The target is a bacterial methylenetetrahydrofolate reductase, an enzyme of folate metabolism; the sequence used may be just one domain. The site is a largely helical surface where basic side chains surround a small hydrophobic patch.

Target: MAAGADFVTTQLFLDNEDYFRFVDRARAAGVTVPILPGIMPVLSLKQARNFCGFCKARIPDALVRELEACGPDEEAQRKVGVSWAVRQAKGLVARGAPGYHVYILNKAESAVELFAALRA

Starting nanobody: QVQLVESGGGLVQAGGSLRLSCAASGRIGSDQDMGWFRQAPGKEREFVAVVYLAYGDTDYAHSVKGRFTISRDNAKNTVYLQMNSLKPEDTAVYYCAVLDYQGPGGVYRYWGQGTQVTVSS

Predicted complex (target, then binder):
Amino acid sequence: MAAGADFVTTQLFLDNEDYFRFVDRARAAGVTVPILPGIMPVLSLKQARNFCGFCKARIPDALVRELEACGPDEEAQRKVGVSWAVRQAKGLVARGAPGYHVYILNKAESAVELFAALRA
Amino acid sequence: QVQLVESGGGLVQAGGSLRLSCAASGRIGSDQDMGWFRQAPGKEREFVAVVYLAYGDTDYAHSVKGRFTISRDNAKNTVYLQMNSLKPEDTAVYYCAVLDYQGPGGVYRYWGQGTQVTVSS
Repeated sequence: MAAGADFVTTQLFLDNEDYFRFVDRARAAGVTVPILPGIMPVLSLKQARNFCGFCKARIPDALVRELEACGPDEEAQRKVGVSWAVRQAKGLVARGAPGYHVYILNKAESAVELFAALRA
Repeated sequence: QVQLVESGGGLVQAGGSLRLSCAASGRIGSDQDMGWFRQAPGKEREFVAVVYLAYGDTDYAHSVKGRFTISRDNAKNTVYLQMNSLKPEDTAVYYCAVLDYQGPGGVYRYWGQGTQVTVSS
């Protein structure tokens, strides 16, 4: 992961296409430094809606459907959040993002599971 | 060492189709995500498509979405790229890659030798 004054970080993206469109606009506007996307393994649909409202991130319809399919099962929703973040992280690096940073709010277990899945 | 062998490149007229194949030797690729990248003369190598093993999801560069389809035959340890509605700007050497994730923010790509695709107008 690049660090220091020679890069920028973004707010949360839950859809990799939003990040890549943002990068395209930034490059067109003359930004040349690495742009690190932010990701977060969400805990639930409720938590995702609350947090995304603050940071103005869009929640993909596919993620909403996966979380809704869990019903009130909090652990199932958490597992969906981890799974989504794993898929997102893999897509970011596969498509040439310079890395990513992870928002860890209040569930270290999800962050540990995410990092373990990416070490394979 | 992993060996990746691309095939199926060639010369095709604009609007035409080609199907690229990439066979991976050994067990590498059977446990890892695979994708296609390309490099046009004088340009940097760029992402084209990826197929993810665990979920079967695919992802595409914007410039090829809707025209290219990546698929995978796990029994043959082979990934394919179906390229339809080809344009002259698709002309490039196409490289197969195996993605080896190195933790947060890192990936190592094992490359093949490449196969030339030339699209004439």

Numbering runs sequentially along each chain, not by an antibody scheme. All structures and binding effects here came from computation, not experiment.

The starting nanobody was the first template, the best design so far on which substitutions were made. Its CDR2 residues Tyr52 and Tyr55 lay along the target helix carrying Arg87, Lys90 and Gly91, while Asp59 and framework Phe47 met target Arg95. In CDR3, Leu99, Tyr101, Val107 and Arg109 gathered around target Val93 and Ala94.

## Design 1

Asp33 to Glu with Tyr52 to Trp ranked far worse. In CDR1, Asp33 had grazed target Lys90, while Tyr52 rested on target Lys90 and Gly91. The variant could not be placed reliably. Both replacements are larger, so crowding against the helix is plausible.

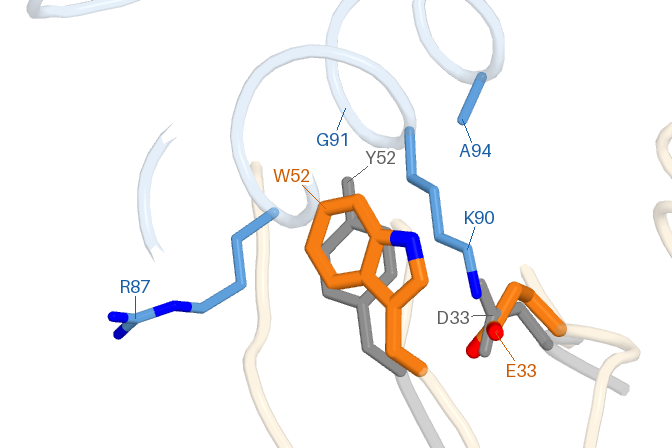
Tyr52 to Trp and Asp33 to Glu, old side chains gray and new orange, with target Arg87, Lys90, Gly91 and Ala94 in blue. The close-ups each come from a single predicted structure, whose polar contacts are dashed; a bond that most other predictions lack is treated as absent in the text.

## Design 2

Leu99 to Ile with Pro104 to Tyr improved predicted binding, and both entered the template. Ile99 kept the contact with target Ala94. Tyr104 stayed against target Phe115 but exchanged target Tyr100 for Arg119. The new packing may have outweighed the loss of Tyr55's hydrogen bond to target Ser83, though neither substitution was tested alone.

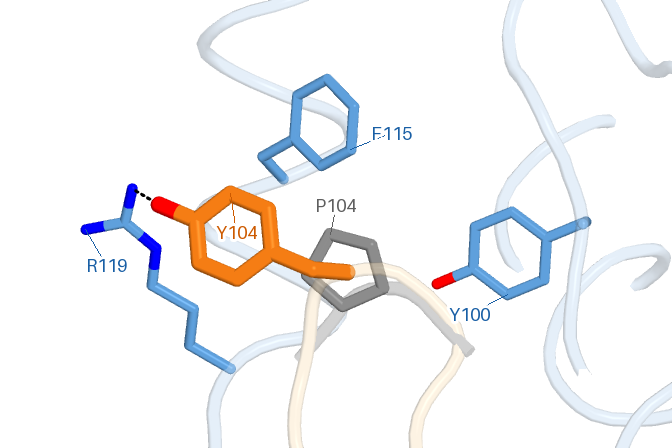
Pro104 to Tyr, with target Tyr100, Phe115 and Arg119.

## Design 3

With Asp33 to Ala and Ala54 to Phe, the modelled interface deteriorated sharply. Asp33 had only brushed target Lys90, and Ala54 in CDR2 had no consistent partner. No dependable pose emerged, and the old contacts do not explain why.

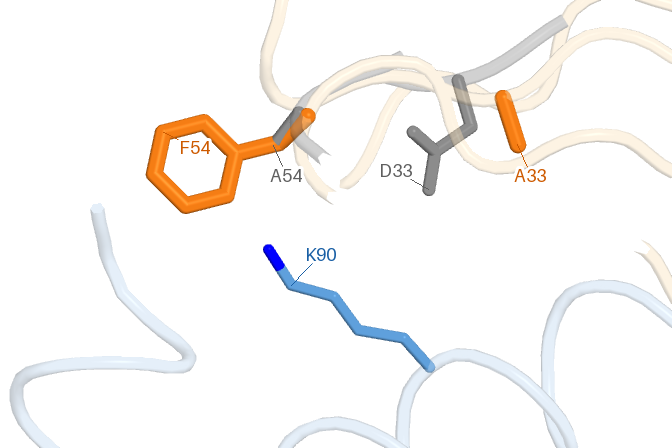
Ala54 to Phe and Asp33 to Ala, with target Lys90.

## Design 4

Tyr101 to Phe with Gly105 to Thr was expected to hurt badly. Tyr101 had leaned on target Lys90 and Val93, and the Gly105 backbone had hydrogen-bonded to target Tyr100. The pose became uncertain, perhaps because the hydroxyl mattered or because branched threonine distorted the loop.

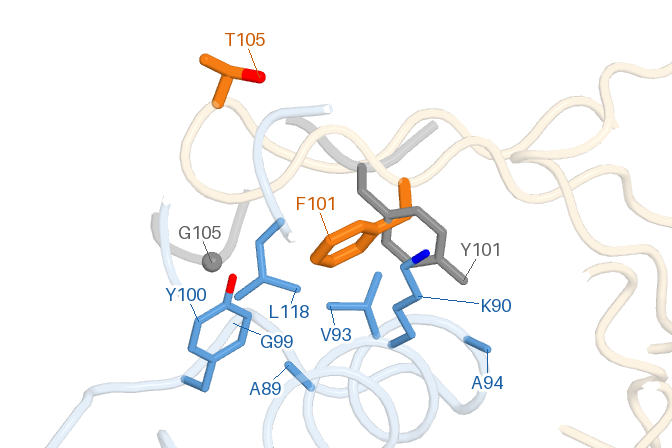
Tyr101 to Phe and Gly105 to Thr, with target Lys90, Val93 and Tyr100.

## Design 5

Combining Tyr52 to Trp with Gly105 to Gln greatly reduced predicted binding. Tyr52 had covered target Gly91 and Gly105 had bonded to target Tyr100; the replacements had no trustworthy position. Either the bulky indole or the loss of glycine's flexibility could be responsible.

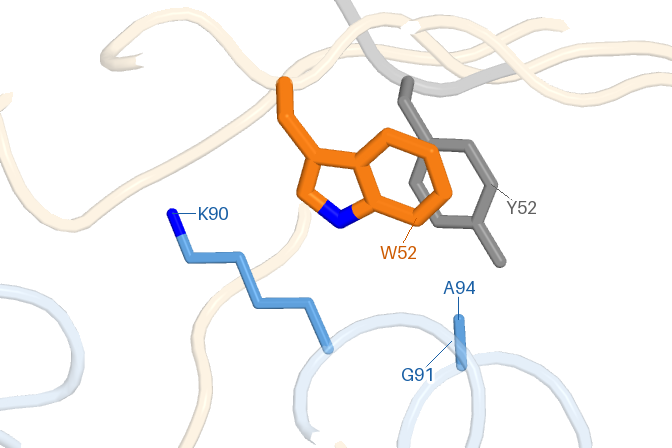
Tyr52 to Trp, with target Lys90, Gly91 and Ala94.

## Design 6

Asp33 to His alone ranked far worse. A marginal contact with target Lys90 gave way to an unresolved pose. So light a contact suggests that fitting in the ring was more troublesome than losing the aspartate.

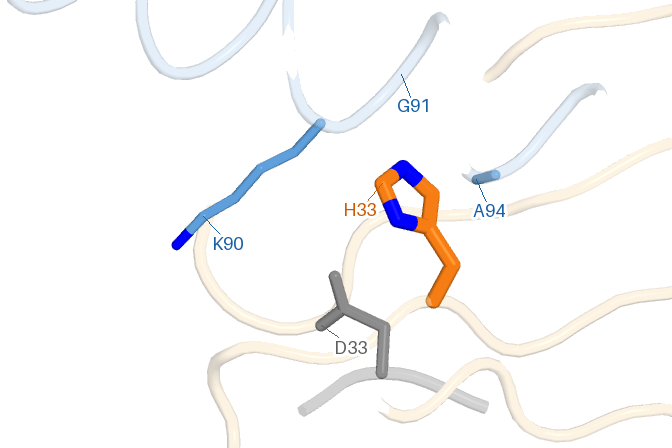
Asp33 to His, with target Lys90, Gly91 and Ala94.

## Design 7

After Asp59 to Asn and Arg109 to Tyr, the modelled interface deteriorated severely. Asp59 had sat against target Arg95, and Arg109 had hydrogen-bonded to the backbone of target Val93. No convincing pose remained. Neutralizing the acid, removing the guanidinium donor, or both may have been costly.

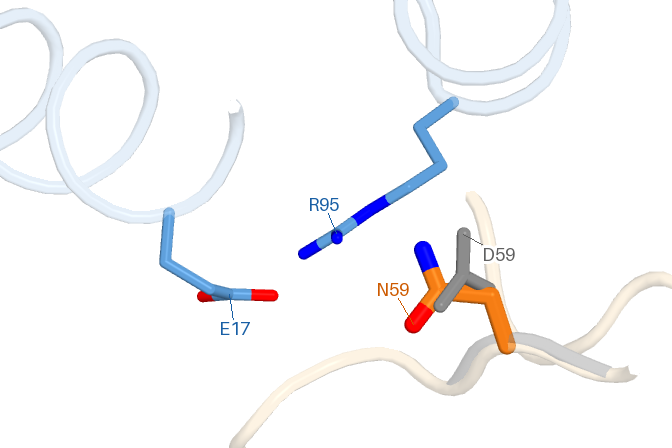
Asp59 to Asn, laid onto the earlier design's pose, with target Glu17 and Arg95.

## Design 8

Asp31 to Asn with Arg109 to Lys left predicted binding essentially unchanged, and the template stood. Where Asp31 had skimmed target Arg119 and Ala120, Asn31 packed against Ala120 and bonded to the backbone of target Ala117. CDR3 gained contacts with target Tyr100 and Leu118, but Lys109 and Val107 both let go of target Val93. Gains and losses apparently cancelled.

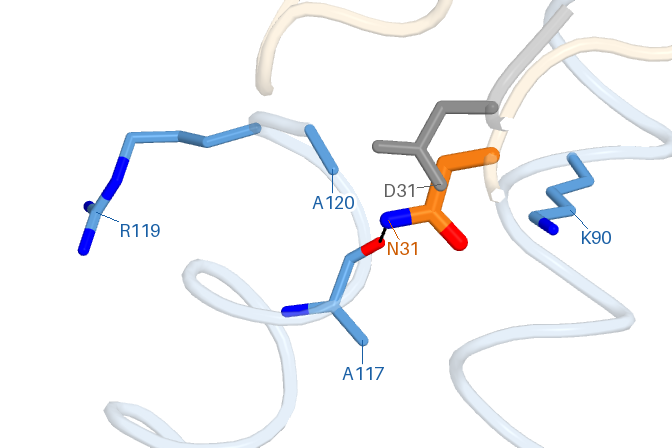
Asp31 to Asn, with target Ala117, Arg119 and Ala120.

## Design 9

Gly29 to Ser with Tyr52 to Leu ranked better and became the template. Position 29 had no stable contact before or after. Leu52 lay against target Arg87 and Lys90 instead of Gly91, plausibly suiting their aliphatic stems, although its effect was not isolated. Binder Tyr55, His62 and Ile99 gained target Val86, Glu17 and Val93 respectively, while Val107 and Arg109 lost their hold on that last residue.

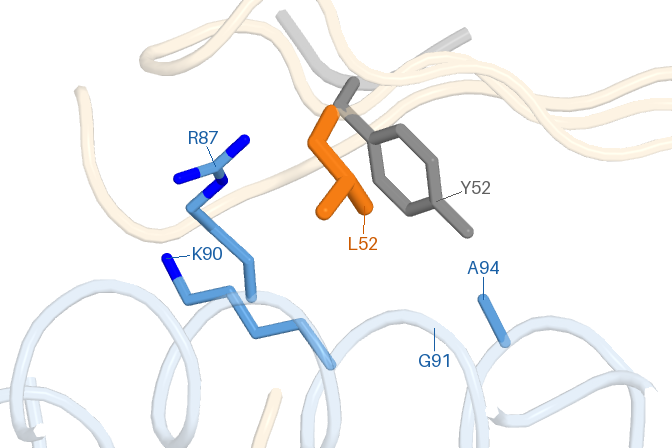
Tyr52 to Leu, with target Arg87, Lys90 and Gly91.

## Design 10

Leu52 to Ile with Gly103 to Ser sharply reduced predicted binding. Leu52 had contacted target Arg87 and Lys90, and the Gly103 backbone had bonded to target Tyr100. With no reliable new pose, branching near the backbone at 52 and a stiffer CDR3 both remained possible causes.

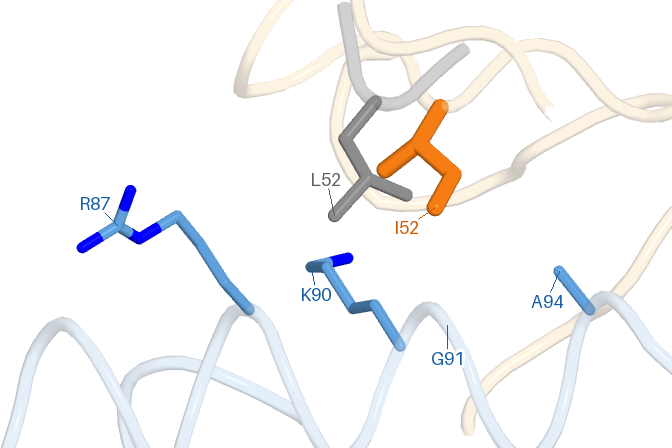
Leu52 to Ile, with target Arg87 and Lys90.

## Design 11

Asp31 to Pro was expected to hurt greatly. Asp31 had rested on target Ala120, whereas the proline variant found no clear placement. Proline restricts the backbone and removes its amide hydrogen, which may have reshaped CDR1.

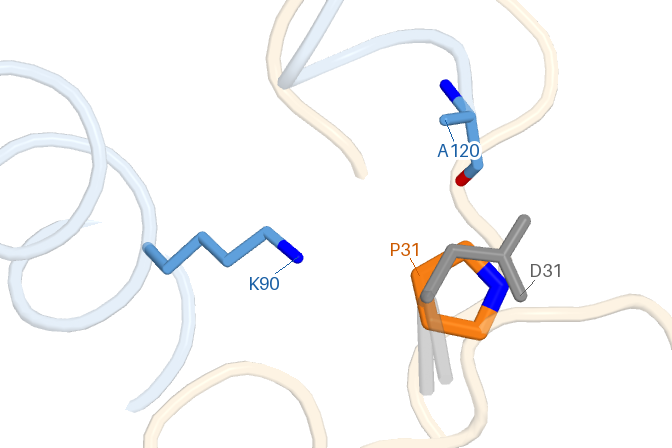
Asp31 to Pro, with target Lys90 and Ala120.

## Design 12

With Tyr108 to Arg, the modelled interface improved, and the substitution was kept. Tyr108 had packed against target Ala94 and bonded to its backbone; Arg108 made no lasting contact. However, neighbouring Arg109 now bonded to the backbones of target Val93 and Ala94, and Tyr104 to target Arg119, though Ile99 left target Val93. The benefit was probably indirect, with the tyrosine making way for Arg109.

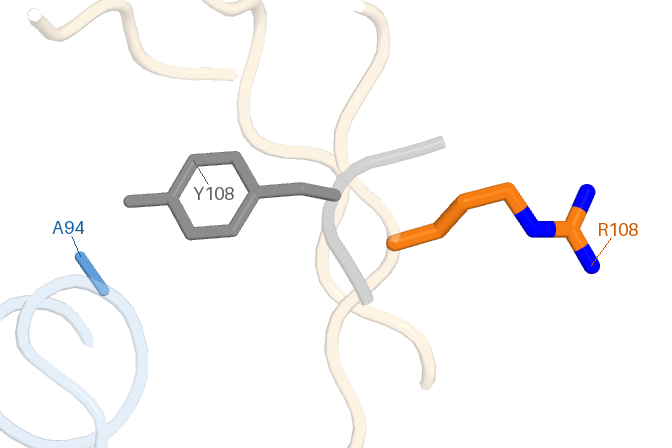
Tyr108 to Arg, with target Ala94.

## Design 13

Leu52 to Ile with Tyr55 to Ala ranked far worse. The original pair had covered target Val86, Arg87 and Lys90, and the variant's pose was uncertain. Alanine cannot replace an aromatic surface, but isoleucine had now appeared in two poorly ranked designs, so either could be at fault.

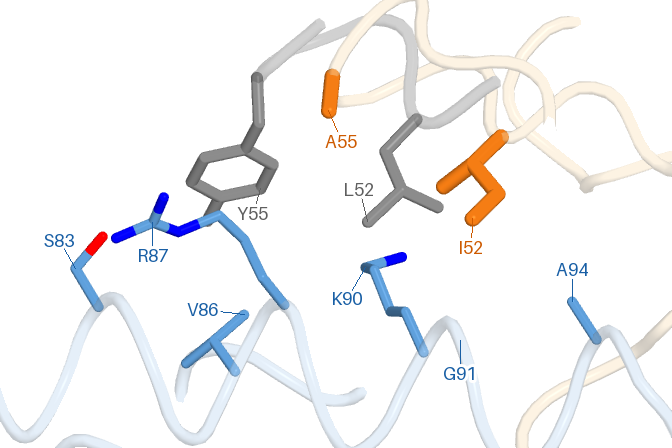
Leu52 to Ile and Tyr55 to Ala, with target Val86, Arg87 and Lys90.

## Design 14

Asp59 to Tyr with Val107 to Leu reduced predicted binding. Tyr59 reached target Gly91 and the backbone of target Arg87, and Leu107 met target Val93 more fully than valine had. Yet Asp59's salt bridge to target Arg95 disappeared, along with Arg109's hydrogen bonds and Asp31's contact with target Ala120. These losses seemingly outweighed both the new contacts and any relief of repulsion from target Glu17.

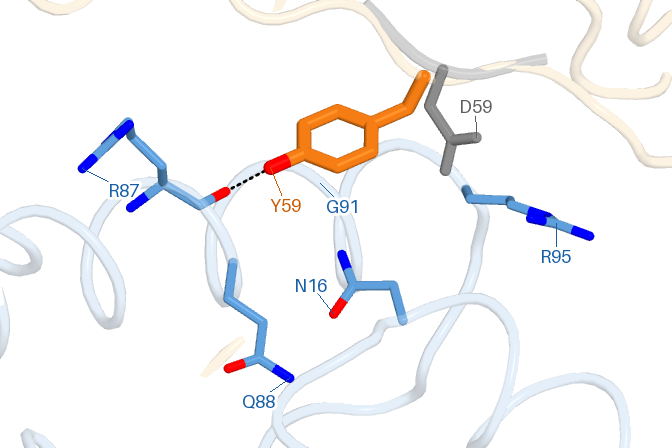
Asp59 to Tyr, with target Arg87, Gly91 and Arg95.

## Design 15

Asp57 to Ser with Arg109 to Asp made the modelled interface deteriorate drastically. Asp57 had formed a salt bridge with target Arg87, and Arg109 had bonded to the backbones of target Val93 and Ala94. Neither replacement held a contact, presumably because serine lacks the charge and aspartate cannot donate to carbonyls. At target Arg119, a bond from Gln102 appeared as Tyr104's vanished.

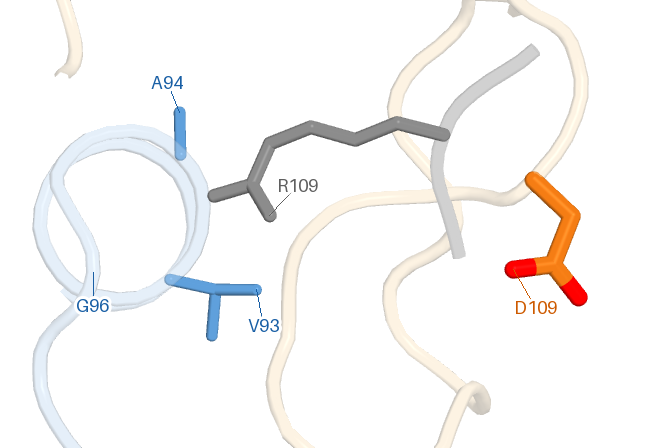
Arg109 to Asp, with target Val93, Ala94 and Gly96.

## Design 16

Asp33 to Ala with Tyr104 to Gln was expected to help, and both were retained. Ala33 gave up a faint contact with target Lys90. Gln104 lost the hydrogen bond to target Arg119 and only skirted target Tyr100, Leu118 and Ala120. Binder Asp31 also left target Ala120, but Tyr101 gained a bond to the backbone of target Lys90. The nanobody may have seated better, though the contacts explain this only partly.

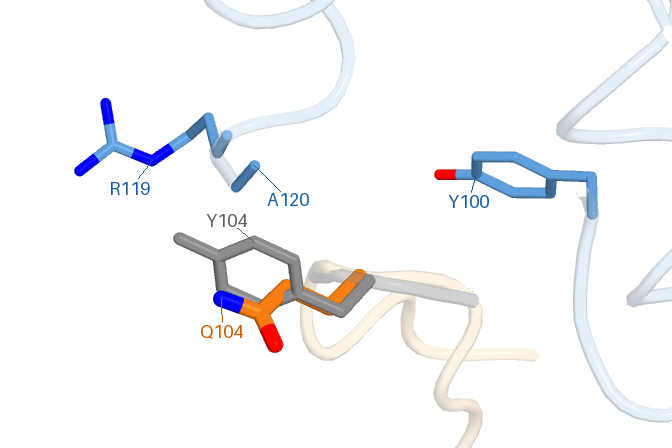
Tyr104 to Gln, with target Tyr100, Arg119 and Ala120.

## What this target wants

Design 16 was the best overall and ranked far better than the start. It carried Gly29 to Ser, Asp33 to Ala, Tyr52 to Leu, Leu99 to Ile, Pro104 to Gln and Tyr108 to Arg.

Final nanobody: QVQLVESGGGLVQAGGSLRLSCAASGRISSDQAMGWFRQAPGKEREFVAVVLLAYGDTDYAHSVKGRFTISRDNAKNTVYLQMNSLKPEDTAVYYCAVIDYQGQGGVRRYWGQGTQVTVSS

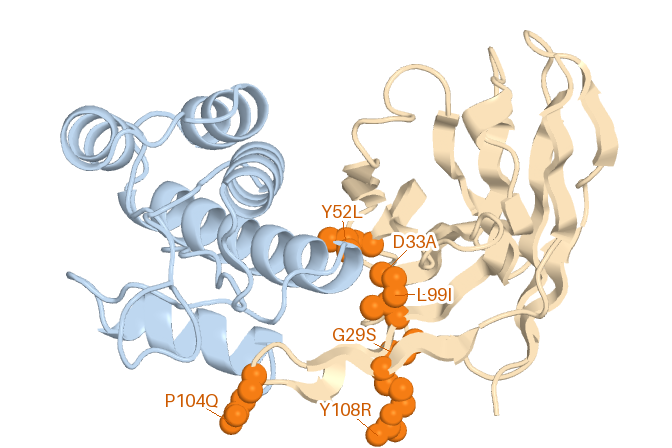
The final complex, target pale blue and binder pale orange, with side chains that differ from the start as orange spheres.

The predictions favor acids at binder positions 57 and 59, paired with target Arg87 and Arg95, while Phe47, Leu52 and Tyr55 pack against the helix's long basic side chains. In CDR3 they favor Ile99, Tyr101 and Val107 over target Val93 and Ala94, Arg109 donating to that backbone, and Gly105 bonding to target Tyr100. Framework Tyr60, His62 and Lys65 add polar contacts with target Arg95, Arg21 and Glu17 respectively. Tyrosine was dispensable at 104 and 108, and alanine was accommodated at 33.

The predictions argue most directly against histidine at 33 and proline at 31. Less certainly, since these substitutions came in pairs, they disfavor tryptophan or isoleucine at 52, phenylalanine at 54, trimming Tyr55, replacing the glycines at 103 and 105, and giving up the charges at 57, 59 and 109.